# Shaping a nanobody against ribosome-binding factor A

The surface this nanobody covered on ribosome-binding factor A, from Betaproteobacteria, was a stretch of β-strands bordered by helices and loops. All structures and binding effects here were predicted by a model, and experiments might show something different.

Target sequence: MPKNFTRSDRIAQQLQRDLAELIRAELDHPKASLITITDVEVTRDYSHAKVFYTFLGTAEEAEAIAAKLEAAKGYLRSELARGFKLFKMPELHFHYDHSVEQGMHLDSLIAEAGRLPKAPDEEA

Starting nanobody: QVQLQESGGGLVQAGGSLRLSCKASGIDLSYYIVTWYRQAPGKERELVALITSTGSSNTVDSVKGRFTISRDNVQNTVYLEMNNLKPEDTAVYYCNATRRSSRENYWGQGTQVTVSS

Here is the predicted structure of the unmutated complex.
């Protein structure tokens, strides 16, 4: 991807960094440190941010984490607004990033994809 | 062409250290989420560590404090530093690079890590 970021792209990257730190420091769950914000997408009018995340614990713990994030999204938005010099802080929408889970079910993905990594001696 | 090449595996005694490298050509890894997985014989592949395009990283609980993932954008390489290795860390380690916006998904060939007691 080229280095010519839009303003919304720059805001998304800043949100990704700040939100990761805020969740680690403030989310009320003993395994909050296993949450990773993998991507943030901000709408061009800055009204909404899609926050993609993964969680490196069990599936049962991931359900609890999702509930904690949903319950905290207003608080997290308010805390981000205090640190940001933005006219408008986006509303946060948390989405679990399933691409990590797909890697953990590799046998199914390999059979479906059929094109997963080539042997090194086949590539120029 | 896109290629991910793992290196740095080998045989090491318990308590020892290894550094795995995942070097890319054909893409700039700084735009990708890079993830290390491992697969022991007869077991399902499992996630070990990841590093995002913004530099945030994380590891699973079983290796927390022992494994560290990092990237060197000049070398276009992601590392997995493995310390205090245990026999249960024995596996083939794979690196994976993904980019959600373009739906790209690349895998390396894997490198064997064997930890003897």
């Amino acid at each position: 991807m080229p280095k010519n970021f839009t303003r919304s792209d720059r805001i998304a990257q800043q949100l990704q960094r700040d939100l990761a730190e805020l969740i680690r420091a403030e989310l009320d769950h003993p395994k909050a440190s296993l949450i990773t914000i993998t991507d943030v997408e901000v709408t061009r009018d800055y009204s909404h941010a899609k926050v993609f995340y993964t969680f490196l614990g069990t599936a049962e713990e991931a359900e609890a984490i999702a509930a904690k994030l949903e319950a905290a999204k207003g608080y997290l938005r308010s805390e981000l607004a205090r640190g940001f010099k933005l006219f408008k802080m986006p509303e946060l929408h948390f989405h679990y990033d399933h691409s990590v889970e797909q890697g953990m079910h590799l046998d199914s993905l390999i059979a479906e994809a059929g094109r997963l990594p080539k042997a090194p001696d086949e590539e120029a | 062409q896109v290629q991910l090449q793992e290196s740095g595996g080998g045989l090491v005694q318990a308590g020892g250290s290894l550094r795995l490298s995942c070097k890319a050509s054909g893409i700039d890894l700084s735009y990708y989420i890079v993830t290390w997985y491992r697969q022991a014989p007869g077991k399902e592949r499992e996630l070990v560590a990841l590093i995002t395009s913004t530099g945030s990283s994380n590891t699973v609980d079983s290796v927390k404090g022992r494994f560290t993932i990092s990237r060197d954008n000049v070398q276009n390489t992601v590392y997995l530093e493995m310390n205090n290795l245990k026999p249960e860390d024995t596996a083939v380690y794979y690196c994976n690079a993904t980019r959600r916006s373009s739906r790209e998904n690349y895998w390396g060939q894997g490198t064997q890590v064997t930890v003897s007691s």

Residues are numbered sequentially along each chain, without an antibody numbering scheme. Each design was built on and compared with the best so far, called the reference.

## N58Y

With N58Y, the model judged the nanobody far less likely to bind. Its CDR2 residue N58 had hydrogen-bonded to target T36 and the S33 backbone while resting against target L34 and L56. Tyrosine gave no reliable pose, perhaps because its ring could not fit where the small amide had. The starting nanobody remained the reference.

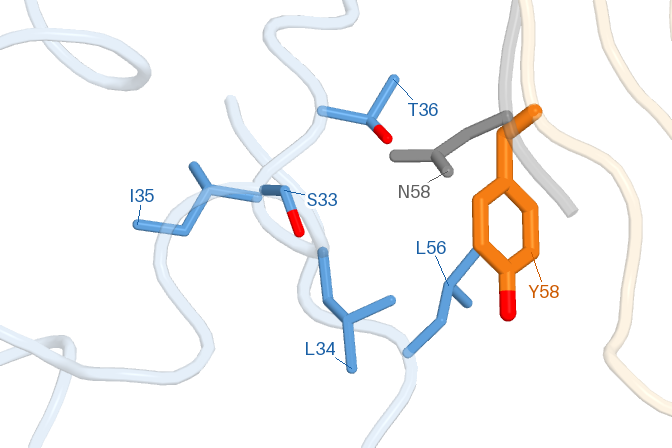
N58Y beside target S33, L34, T36 and L56, with the old side chain gray, the new one orange and target residues blue. Throughout, dashed lines are the polar contacts of just the one model drawn; the discussion ignores those that don't recur across predictions.

## Y31S/R100N

Y31S/R100N lowered the predicted likelihood of binding and was dropped. In CDR1, Y31 had leaned on target M1, whereas serine found no lasting partner. In CDR3, R100 had formed salt bridges with target D39 and E41 and packed against F52; asparagine only grazed target F52, D97 and S99. The pose shifted, and either mutation could have been responsible.

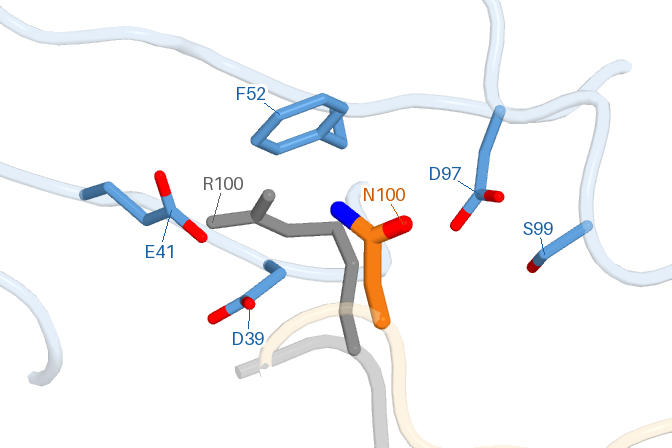
R100N with target D39, E41, F52, D97 and S99.

## I33F/S56N

The I33F/S56N design was more likely to bind, by the model, and became the reference. In CDR1, I33 had touched target T38, and phenylalanine reached target V100 as well. CDR2 position 56 stayed peripheral, brushing target R24 in addition to A20.

As the pose moved, binder R45 met target M104, binder T54 traded its hydrogen bond to target Q16 for packing against R17, and binder R100 lost its salt bridge to target E41. The ring's broader nonpolar contact may have helped, but neither mutation was tried alone.

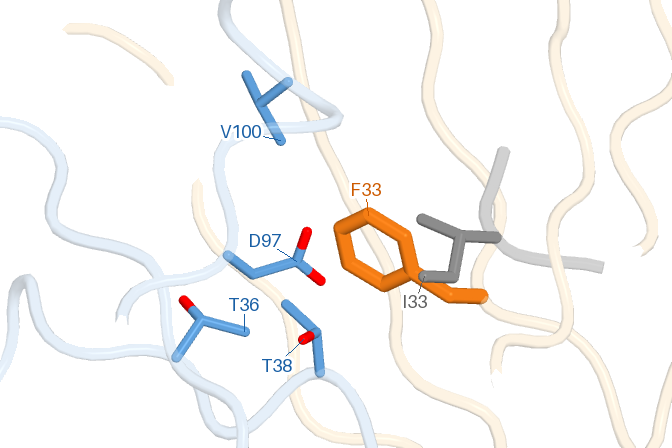
I33F among target T36, T38, D97 and V100.

## D28N

D28N left the modelled chance of binding about the same, so it was not kept. Neither aspartate nor asparagine at this CDR1 position held a stable contact with the target, suggesting that the charge mattered little in this pose.

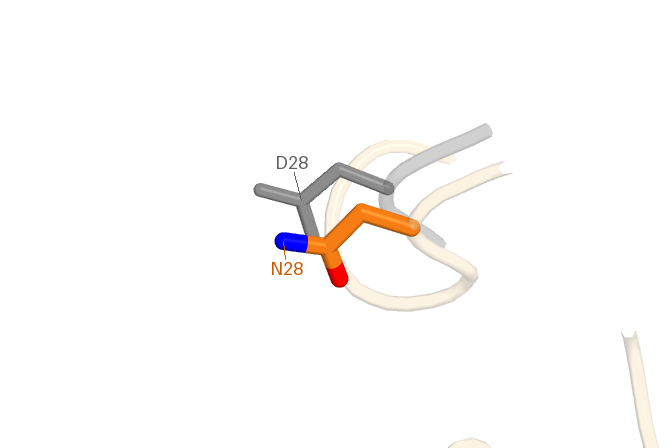
D28N, with no target residue near enough to draw.

## S53T

After S53T, binding was predicted to be about as likely as before, and the reference stood. The CDR2 serine had skimmed target Q13 and Q16, while threonine skimmed only Q16. Keeping the hydroxyl and adding a methyl group apparently made little difference to so light a contact.

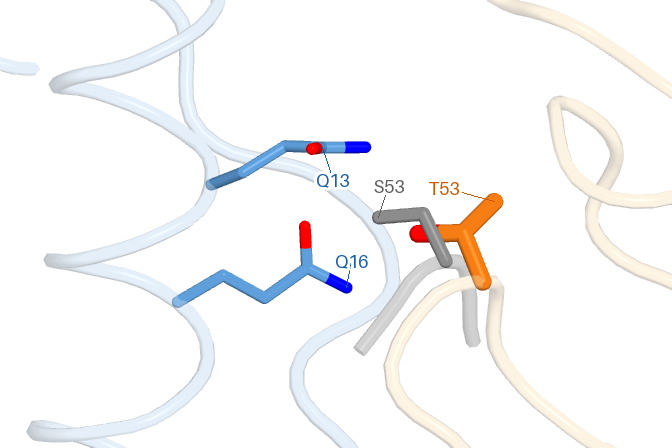
S53T next to target Q13 and Q16.

## S30E

S30E made binding more likely, according to the model, and was carried forward. Neither side chain at this CDR1 position engaged the target steadily, so direct contacts did not explain the gain. Nearby, however, binder D28 gained a hydrogen bond to the target's M1 backbone, and binder Y31 settled against target M1 and P2. Glutamate may have acted indirectly, through the placement of the loop.

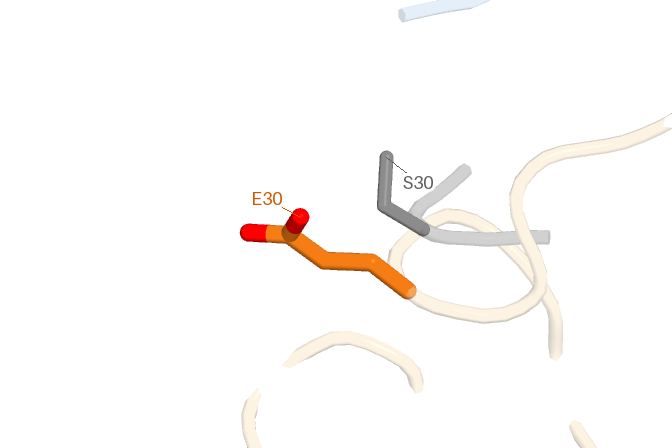
S30E, with no target residue within drawing range.

## D28L/Y31N

The model rated D28L/Y31N less likely to bind, and the pair was discarded. Leucine replaced binder D28's hydrogen bond to the target's M1 backbone with packing against that residue. Binder Y31 had covered target M1, P2 and F5, but asparagine only brushed target F5 and Q13. Binder R99 also left target P2. Losing the aromatic surface was a plausible cause, though the two mutations could not be separated.

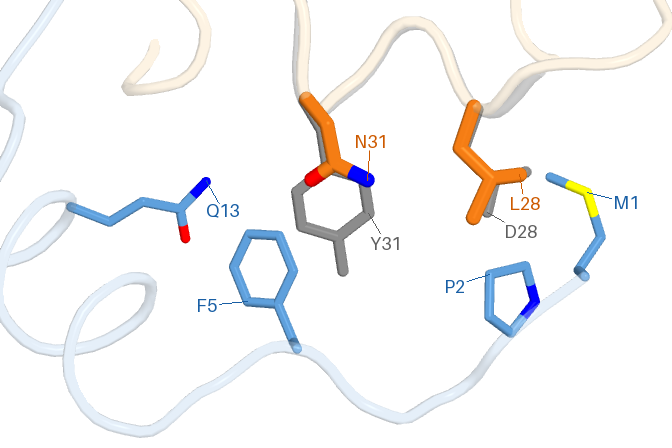
D28L/Y31N with target M1, P2, F5 and Q13.

## T52L

T52L made predicted binding far less likely, leaving the reference in place. In CDR2, T52 had sat lightly against target Q16, T36 and I37. Leucine pressed on target T38, and the framework gained contacts with target L34 and L56. Meanwhile, binder D28, Y31 and R99 lost their respective contacts with target M1, F5 and P2. The larger side chain may have disturbed the overall fit despite adding local packing.

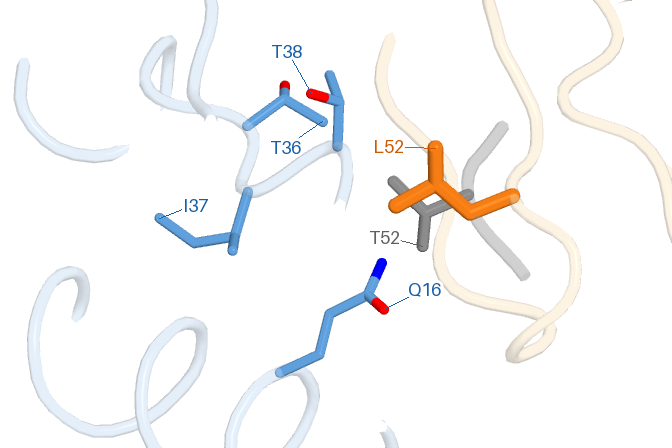
T52L beside target Q16, T36, I37 and T38.

## T52Y/R103M

With T52Y/R103M, the nanobody was far less likely to bind in the model, and neither mutation was kept. Binder T52 had only grazed the target, and R103 in CDR3 had no steady partner. The new design could not be placed with confidence. Together with T52L, this suggested little room at binder position 52, although R103M might have contributed.

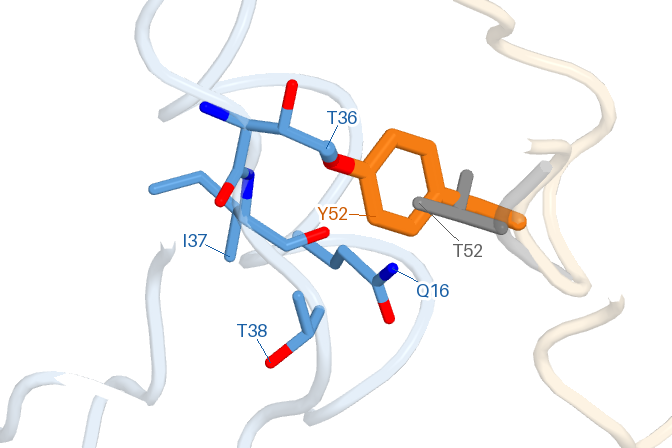
T52Y with target Q16, T36, I37 and T38.

## F33S

The computed likelihood of binding fell sharply with F33S, so phenylalanine stayed. Its ring had rested on target T38 and V100. Serine instead hydrogen-bonded to the T38 backbone, while binder W107 lost contact with target L106. The polar bond apparently could not make up for the missing hydrophobic bulk.

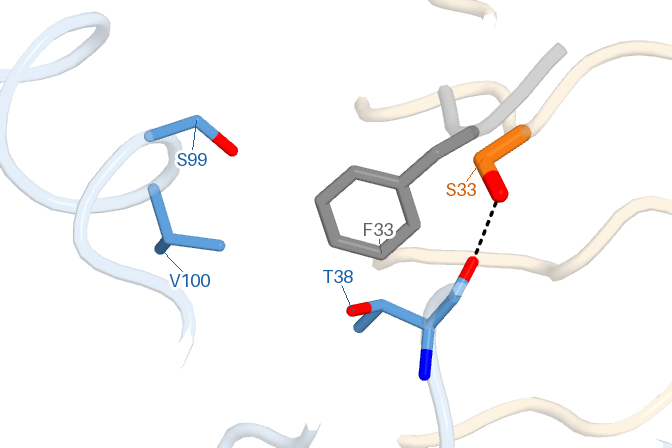
F33S near target T38, S99 and V100.

## Y31I/S101D

Y31I/S101D was predicted to be less likely to bind and was set aside. Isoleucine kept none of binder Y31's packing against target M1, P2 and F5. In CDR3, S101 had lightly touched target D39 and E41, whereas aspartate made no stable contact.

The pose shifted, bringing binder L47 and L50 onto target L56 but separating binder D28 and R99 from the target's N-terminus. The missing ring, repulsion between acidic side chains, or both could have caused the decline.

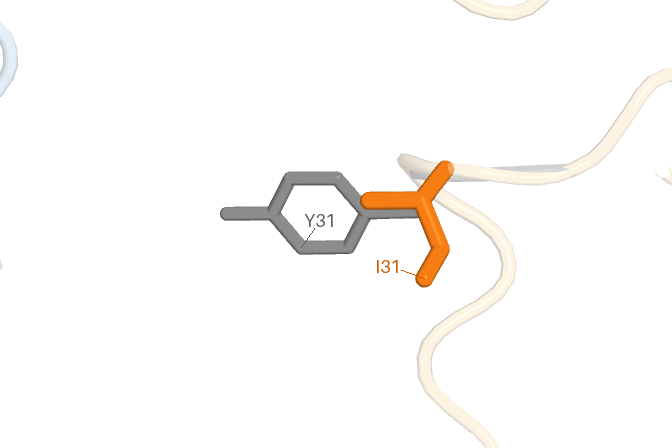
Y31I, with the old binder laid onto the new pose and no target residue close enough to draw.

## F33L

By the model, F33L was about as likely to bind as the reference, which kept phenylalanine. Leucine retained the packing against target T38 but not V100. Set beside the serine result, this suggested that nonpolar bulk against T38 mattered more than aromaticity.

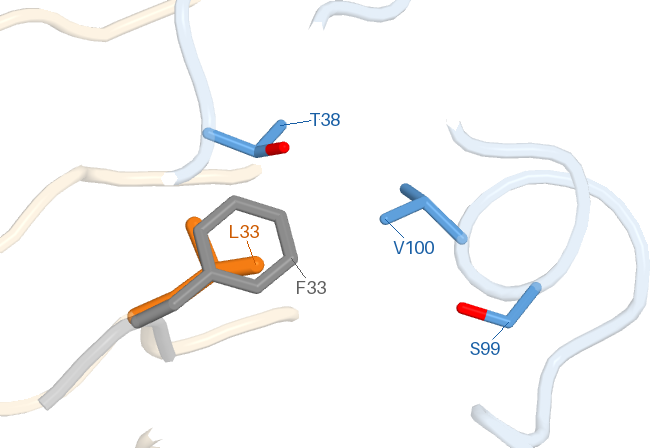
F33L near target T38, S99 and V100.

## R100D

R100D reduced the modelled likelihood of binding and was not retained. In the reference, binder R100 lay against target D39, E41 and F52, formed a salt bridge with target D97, and hydrogen-bonded to D39 through its own backbone. Aspartate kept only a faint touch on D39, and binder Y31 lost target F5. This acidic patch probably repelled the added negative charge.

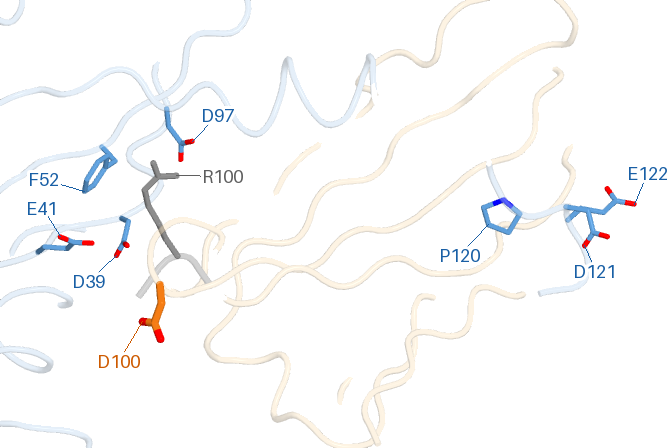
R100D with target residues including D39, E41, F52 and D97.

## R100A

R100A raised the predicted likelihood of binding and became the reference. Alanine gave up the salt bridge to target D97 but kept the backbone hydrogen bond to target D39 and the packing against F52. In the shifted pose, binder S101 bonded to target D39 through both backbone and side chain, and binder S53 bonded to target Q16. CDR1 released target M1 and P2.

A positive charge was evidently dispensable. The small methyl group may have let CDR3 settle against the strand without the cost of burying a polar group such as aspartate's or asparagine's.

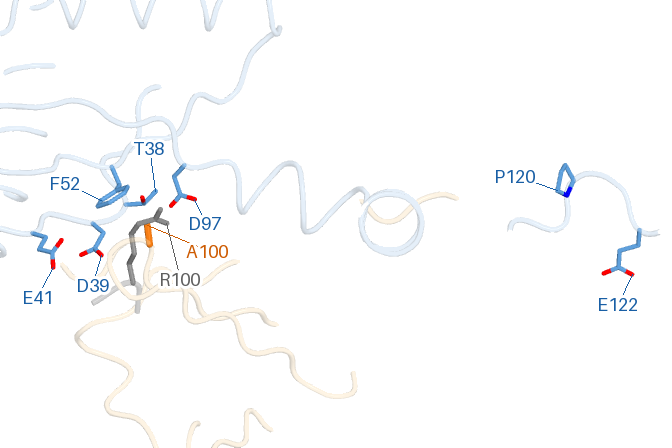
R100A with target residues including T38, D39, E41, F52 and D97.

## R99V

R99V left the nanobody less likely to bind, by the model, and was not adopted. In CDR3, R99 had made only glancing contact with target D9 and D39, and valine grazed D39 alone. The pose moved: binder W107 reached target L106, while binder S53 lost its hydrogen bond to target Q16. The local contacts explained little, so the effect may have been indirect.

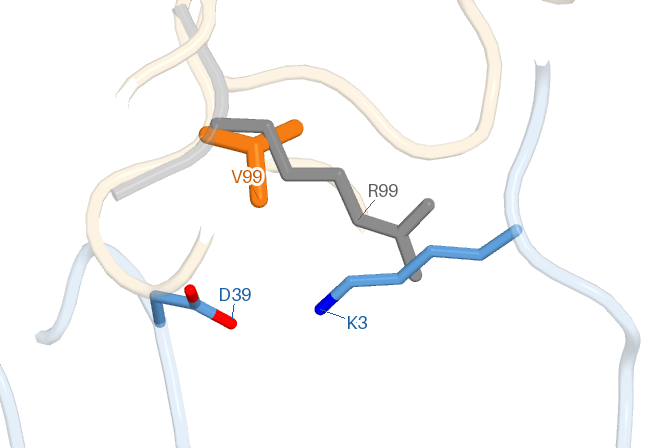
R99V near target K3 and D39, with the old binder laid onto the new pose.

## S30E/I33F/S56N/R100A

The best design overall carried S30E/I33F/S56N/R100A. The model found it far more likely to bind than the starting nanobody and was confident in its interface.

Final sequence: QVQLQESGGGLVQAGGSLRLSCKASGIDLEYYFVTWYRQAPGKERELVALITSTGNSNTVDSVKGRFTISRDNVQNTVYLEMNNLKPEDTAVYYCNATRASSRENYWGQGTQVTVSS

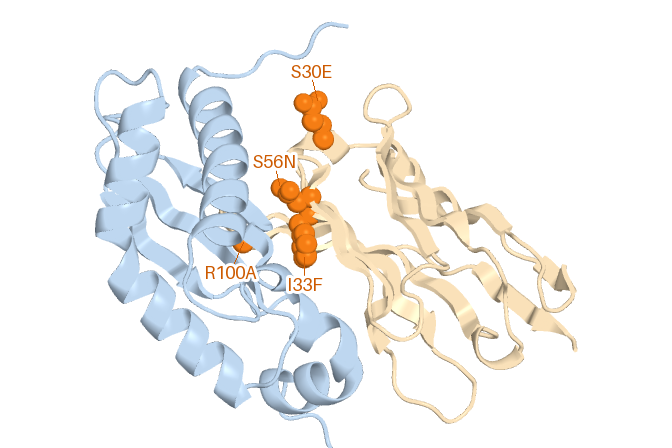
The whole final complex, with the target pale blue, the binder pale orange and side chains that differ from the start as orange spheres.

## What this target wants from a binder

The predictions favored a sizeable hydrophobic side chain at binder position 33, phenylalanine or leucine, against target T38. At binder position 100 they favored alanine against target F52, with its backbone and neighboring S101 hydrogen-bonding to target D39. Glutamate was preferred to serine at binder position 30, despite lacking a steady contact. Binder Y31, resting on target F5, seemed worth keeping, though it was never mutated alone.

In CDR2, the favored design kept compact residues at 52 and 58, with binder S53 and T54 meeting target Q16, and binder L50 and N58 meeting target L56. Framework residues Y37, L47 and W107 covered the target helix around V100, G103 and M104, but were never varied.

The predictions argued against bulky side chains at binder positions 52 and 58, serine at 33, valine at 99, and an acidic residue at 100, facing the target's D39 and E41.